Design review of a minibinder against a YbjN domain protein

The starting design was a 78-residue minibinder that laid its first helix and third strand against the strands of its target, a YbjN domain-containing protein from Gammaproteobacteria. All structures and binding outcomes here are computational predictions, and none was measured.

Target: MTYHNQEFIRPHHVSVRTMLEANGIVYLEEVGSPSAFLFEVPATNGNLSVAIRVVPIAGEVIVYSGLHIMLNRDKHELILQAIAWINTGLRRSCFELDQDRGQLVCRTTLWTGEEAPSKSALEELLRCNLDTADHYQGVFCDIVENGLEVREAVTGRQHTAGLEIS

Starting design: RRRLEFLFRFFNKSRLIKLVKRLFRFFRWFLSDDGEEFLDLLDKDDFSEFFFDGDGIYLFIDGNRLIVFRATAFFEDD

Structure prediction before any mutation:
Amino acid sequence: MTYHNQEFIRPHHVSVRTMLEANGIVYLEEVGSPSAFLFEVPATNGNLSVAIRVVPIAGEVIVYSGLHIMLNRDKHELILQAIAWINTGLRRSCFELDQDRGQLVCRTTLWTGEEAPSKSALEELLRCNLDTADHYQGVFCDIVENGLEVREAVTGRQHTAGLEIS
Amino acid sequence: RRRLEFLFRFFNKSRLIKLVKRLFRFFRWFLSDDGEEFLDLLDKDDFSEFFFDGDGIYLFIDGNRLIVFRATAFFEDD
């Protein structure tokens, strides 16, 4: 994007911008189609790098929270096992490991269709993603940094993690 | 006071560059071609200067403006 290049701004993008501003979030914005918002959140169990991707042609708004956990390749199999166990307990979110980049993210998708989503739907989308990411980054840290066995790390925290369970 | 002024108070240039690198590196796989180029320039320190204004963040190479990312209306009084 050049300084004078103006992308058409979709209503979905404006809705997300409005929600972020209403919540006092300082963000970087990439305008386009698709477009994105990038920011950081200081959460209880660590900082999260957050992107909200706006894909109006697909009718989607997607939140990604990146976990700040140092992963080398010998930890990838442990993390994949943990992801499999954690994801079976999630309804709306999932964890992903980009093995090429060693990046662990929590993804939550809102399907909106052609209409821009409401502020409250976007707030719930973001809250769900952040709460899930924050809770389980503690679990991943227990496995990677403290050597806790995968099953014990996941089950030891599950009965306090009713965030997505209906 | 103003959101742009607030950002300058809490970030020196080095901290802001580190934040931008971290965010763009984490999420480069869905960035635009301009976003990918911006990250590459930041990673290589291949730019003459780094500016902020009300329209966004951009780099100069040889006096030409190459990349503009909008650090938005949050950075101005609304």

On the binder's helix, L23, F24, F27 and F30 covered a largely nonpolar patch that included target L28, L38, A51 and Y64. Binder R70 paired backbones with target E29 and formed a salt bridge with it, while binder S32, in a loop, hydrogen-bonded to target E30. Each trial altered the best design so far, called the working design.

Trial 1 combined R3F, L7K and F69I, and in terms of predicted binding it improved on the start. Loop positions 3 and 7 had no lasting contact before or after. On the third strand, I69 rested on target L28, where F69 had met E30, and the pose shifted. Pairing aliphatic side chains may have helped, though no change was isolated. All three were kept.

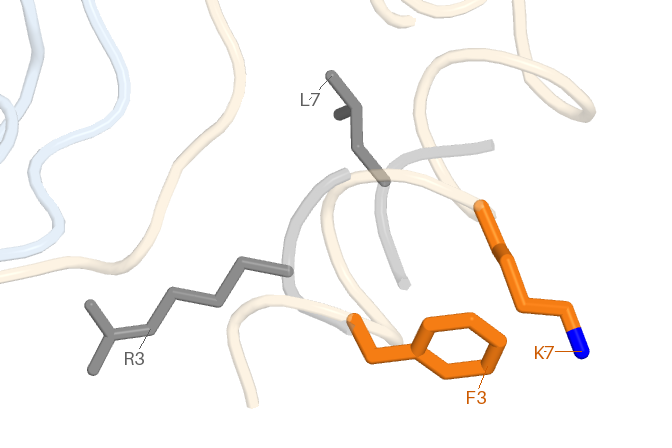
R3F and L7K, with the old binder laid onto the new pose, old side chains gray, new ones orange and no target residue (otherwise blue) near enough to draw. Throughout, dashed lines are the polar contacts of just the one model drawn; the text counts only contacts that most of the models share.

Trial 2 made S32P, I69Y, A73V and F74V. Computationally, this binder bound less favorably than the working design and found no reliable pose. Proline lacks serine's hydroxyl and backbone NH, so it may have disrupted the bonds to target E30, but the other changes could also have mattered. The set was dropped.

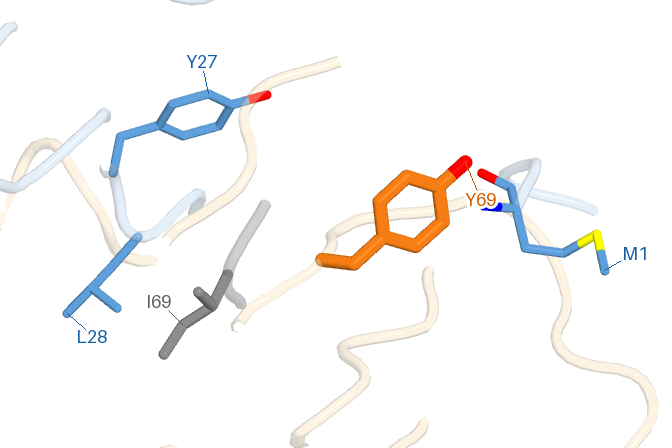
I69Y, laid onto the earlier pose, with target M1, Y27 and L28.

Trial 3 made S32Q alone, and predicted recognition of the target was poorer than in the working design. The variant could not be placed with confidence and was discarded. Glutamine was perhaps too long to reproduce serine's hydrogen bonds to target E30.

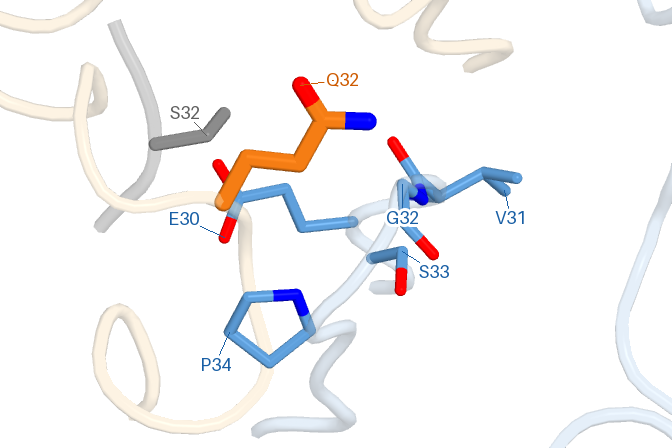
S32Q, laid onto the earlier pose, with target E30 through P34.

Trial 4 introduced F26R and A71N, after which predicted binding was stronger. On the helix, F26 had lain against target S49, G66, H68 and Q103; arginine stayed on G66 and hydrogen-bonded to the backbone of target L67 and L104. Binder loop residue A71 had no lasting contact by then, whereas asparagine met target E21 and I25 and bonded to the I25 backbone. Either polar side chain may have helped by satisfying exposed backbone groups. Both were kept.

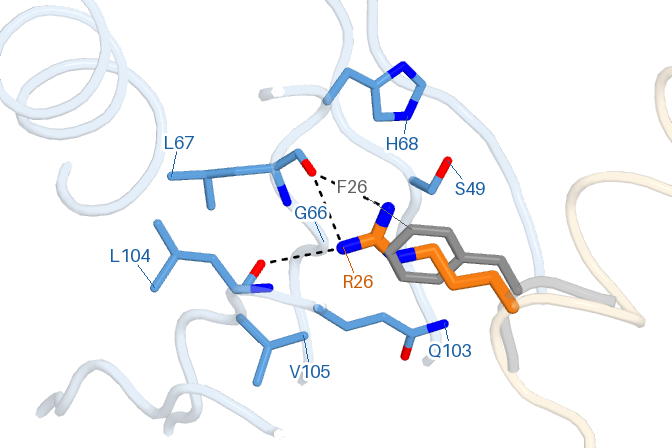
F26R with target S49, G66, L67, H68, Q103 and L104.

Trial 5 made T72S, which in terms of modelled binding was a step backward. Neither loop residue held the target, but binder R70 lost its salt bridge to target E29. The branched threonine may have steadied the neighboring strand, and it stayed.

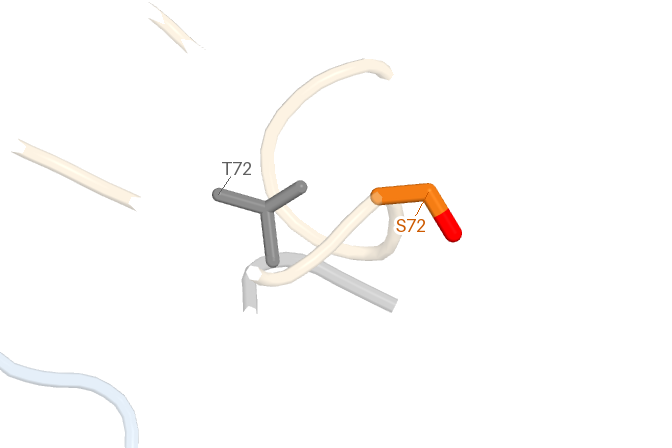
T72S, with no target residue near enough to draw.

Trial 6 combined R9P, S32Q and G35S, and the binder was computed to bind less favorably than the working design. Loop position 9 stayed out of contact. Q32 traded serine's bonds to target E30 for one to the V31 backbone, and S35, in the second helix, lost glycine's backbone bond to E30. A looser hold on that glutamate plausibly explained the result. Nothing was kept.

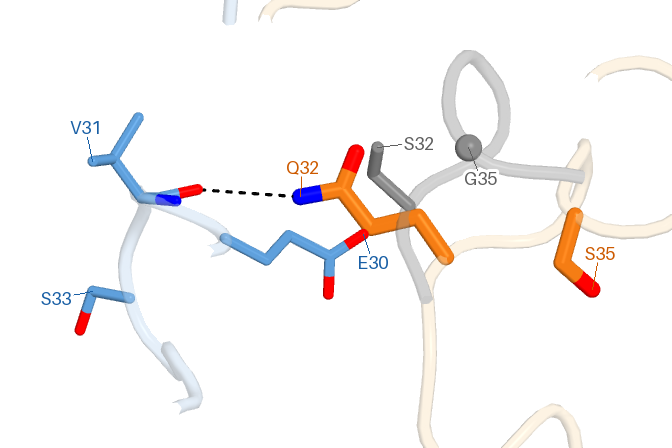
S32Q and G35S with target E30, V31 and S33.

Trial 7 repeated S32Q alone, now alongside binder R26 and N71. Predicted recognition was far poorer than in the working design, and no dependable pose emerged. This again suggested that serine's bonds to target E30 mattered in this arrangement, and S32 stayed.

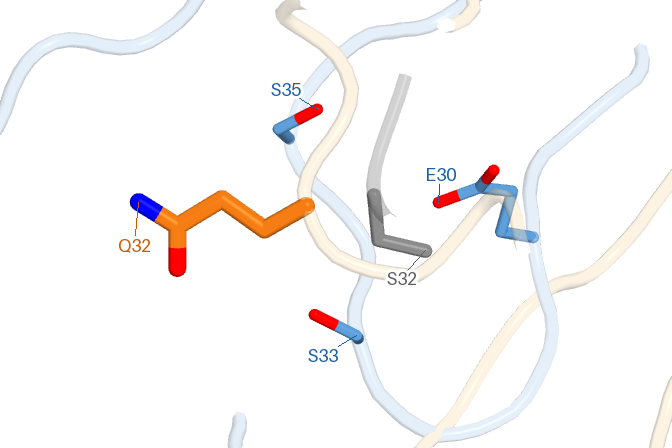
S32Q, laid onto the earlier pose, with target E30, S33 and S35.

Trial 8 made R26D, F27V and G35K, and computed binding was weaker. D26 bonded to target S49 and H68 instead of the L67 and L104 backbone, V27 no longer reached target L38 or V50, and K35 lost the bond to target E30. The pose moved, and binder F24 and F30 also lost contacts. Thinner coverage of the nonpolar patch was one likely cost. The set was dropped.

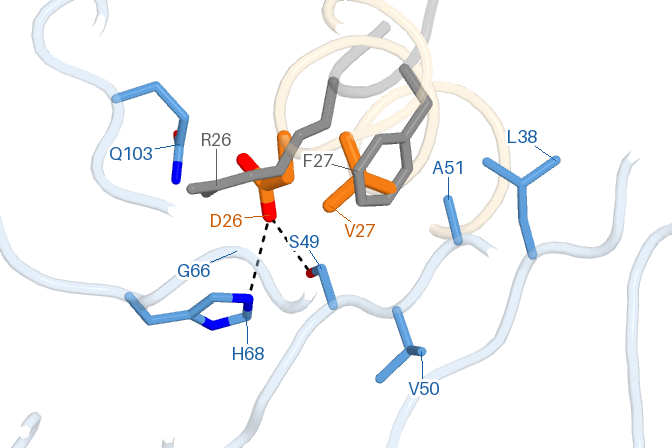
F27V and R26D with target L38, S49, V50, A51 and H68.

Trial 9 made F3Y, a step backward in predicted binding. In the working design, loop residue F3 had come to lie against target N23, E123, L126 and R127, but tyrosine held no stable contact. Its hydroxyl may have been costly to bury there, and F3 was retained.

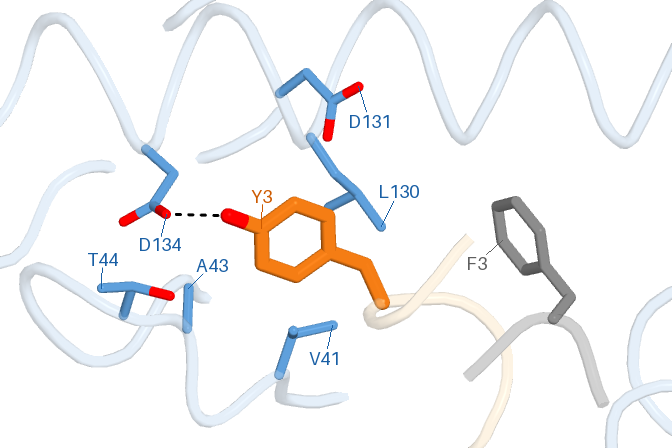
F3Y, with the old binder laid onto the new pose, near target V41, A43, L130 and D131.

Trial 10 combined F6L, F8Y, L23W and R65K. Computationally, this binder compared unfavorably with the working design. Loop positions 6 and 8 let go of target residues including I25, V26 and V41. W23 gained target Y27 but lost S49, and K65, on the third strand, left target V31 for a salt bridge with E30. The pose shifted, possibly to accommodate the bulky tryptophan. None of the changes was kept.

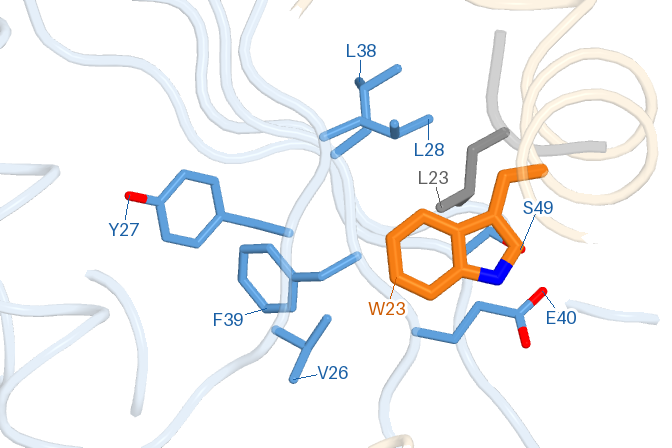
L23W with target Y27, L28, L38, F39, E40 and S49.

Trial 11 made F6G, L23T, S32Q and I67F, and predicted recognition improved over the working design. G6 gave up its contacts, T23 kept only target L28 and L38, and Q32 left target E30 to graze D98 and R101. On the third strand, F67 covered target L28 as well as E30. The binder repositioned, giving its R26 a salt bridge to target E40. That new pose may explain why glutamine was now tolerated, although no single change could be credited. All four were carried forward.

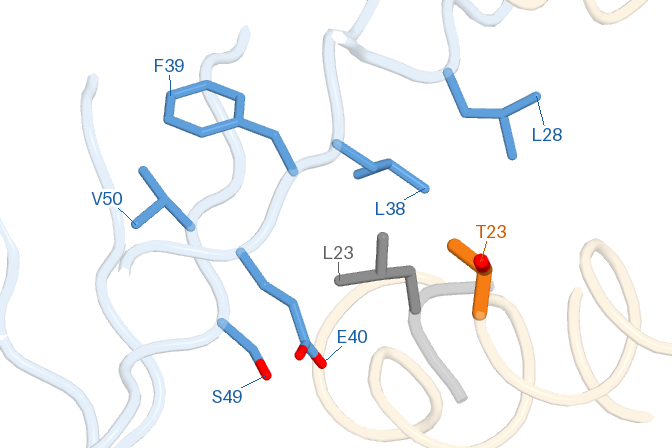
L23T with target L28, L38, F39, E40, S49 and V50.

Trial 12 introduced T23V, F27Q, L66T and N71W. Predicted binding was far weaker, with no trustworthy pose. T23 had touched target L28 and L38, F27 had covered a patch including L38, V50 and A51, L66 had lain against target V31, and N71 had bonded to target I25. Making two hydrophobic contacts polar and removing asparagine's amide were plausible causes. The set was discarded.

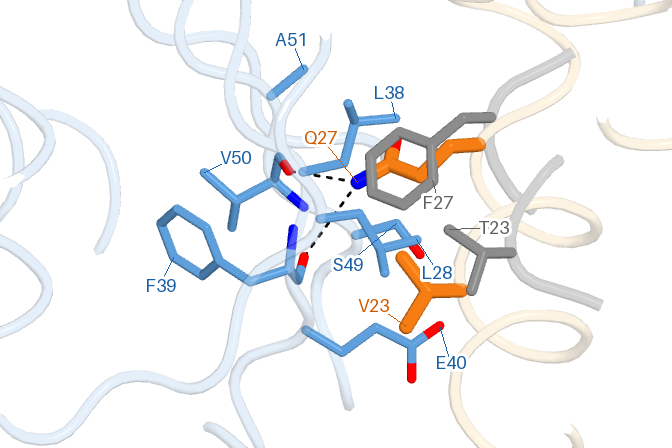
F27Q and T23V with target L28, L38, S49, V50 and A51.

Trial 13 made F38L, an improvement in terms of predicted binding. This position in the second helix had no lasting target contact with either residue. Binder V68 gained contact with target E29 and V31, while binder T23 lost target L38. The effect was presumably indirect, perhaps a better seating of the third strand. The change was kept.

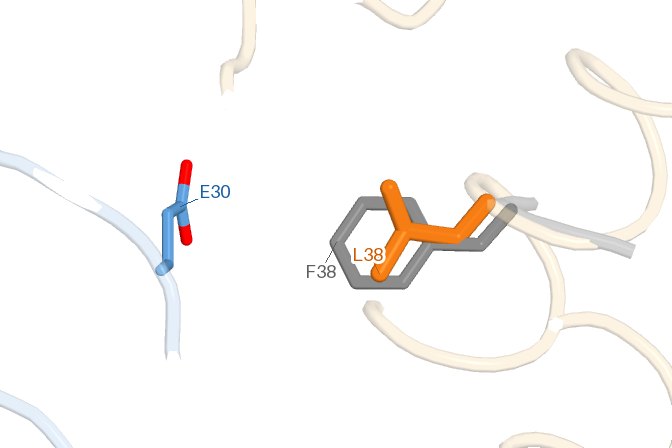
F38L with target E30.

Trial 14 combined R2Y, F30Y, R65K and R70Y. Computationally, the binder bound far less favorably than the working design and could not be reliably placed. R2 had been out of contact, but F30 had sat among target A36, L38, A51, R53 and Y64, and R65 and R70 had formed salt bridges with target E30 and E29. Burying a hydroxyl or losing the charge at position 70 could each have hurt. The set was dropped.

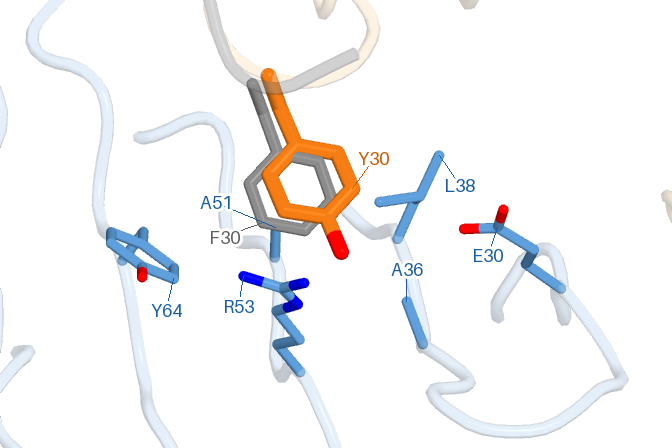
F30Y with target A36, L38, A51, R53 and Y64.

Trial 15 made L4N and R28W, and predicted recognition was about equal to that of the working design. Loop position 4 remained free. On the helix, W28 leaned on target R101, which arginine had only brushed. Binder T23 regained target L38, but binder N71 lost its packing against target I25, so the effects may have cancelled. The working design stood.

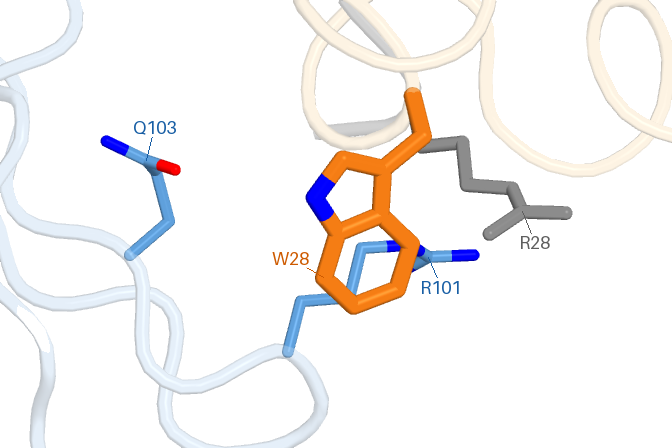
R28W with target R101 and Q103.

The best design came from trial 13 and was predicted to bind far better than the start, with a confidently modelled interface. It carried R3F, F6G, L7K, L23T, F26R, S32Q, F38L, I67F, F69I and A71N.

Final design: RRFLEGKFRFFNKSRLIKLVKRTFRRFRWFLQDDGEELLDLLDKDDFSEFFFDGDGIYLFIDGNRLFVIRNTAFFEDD

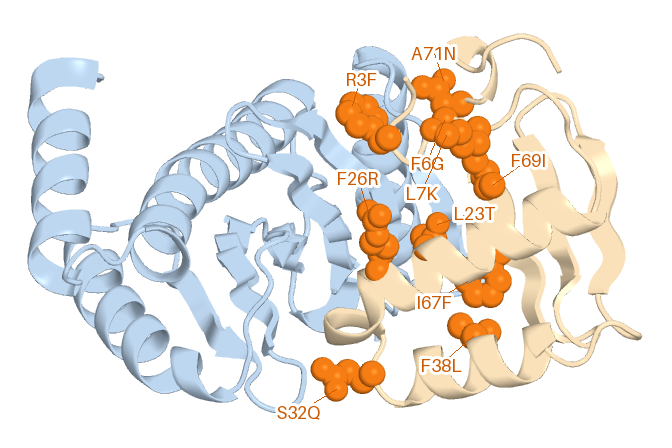
The final complex, with the target pale blue, the binder pale orange and side chains that differ from the start as orange spheres.

The predictions favored an aromatic helix face over the target's strands: binder F24 on target L28, F27 and F30 around target L38 and A51, and W29 by target Y64 and V105. They also favored a strand running along the target's edge, with binder L66, V68 and R70 pairing backbones with target V31, E29 and Y27, and a hydrophobic F67 over target L28. Around this core, binder arginines 26, 65 and 70 matched target E40, E30 and E29, and the amide of N71 suited the target's I25 backbone.

Variants with a smaller or polar residue at binder position 27, tryptophan at 23, or tyrosine at 30 and 70 were disfavored, though always alongside other changes. Single changes favored F3 over tyrosine, T72 over serine and L38 over phenylalanine, so positions outside the core also deserve care. Position 32 appeared to depend on the pose: serine was preferred while it held target E30, and glutamine, which finally bonded to target R101, was accepted only with changes that repositioned the binder.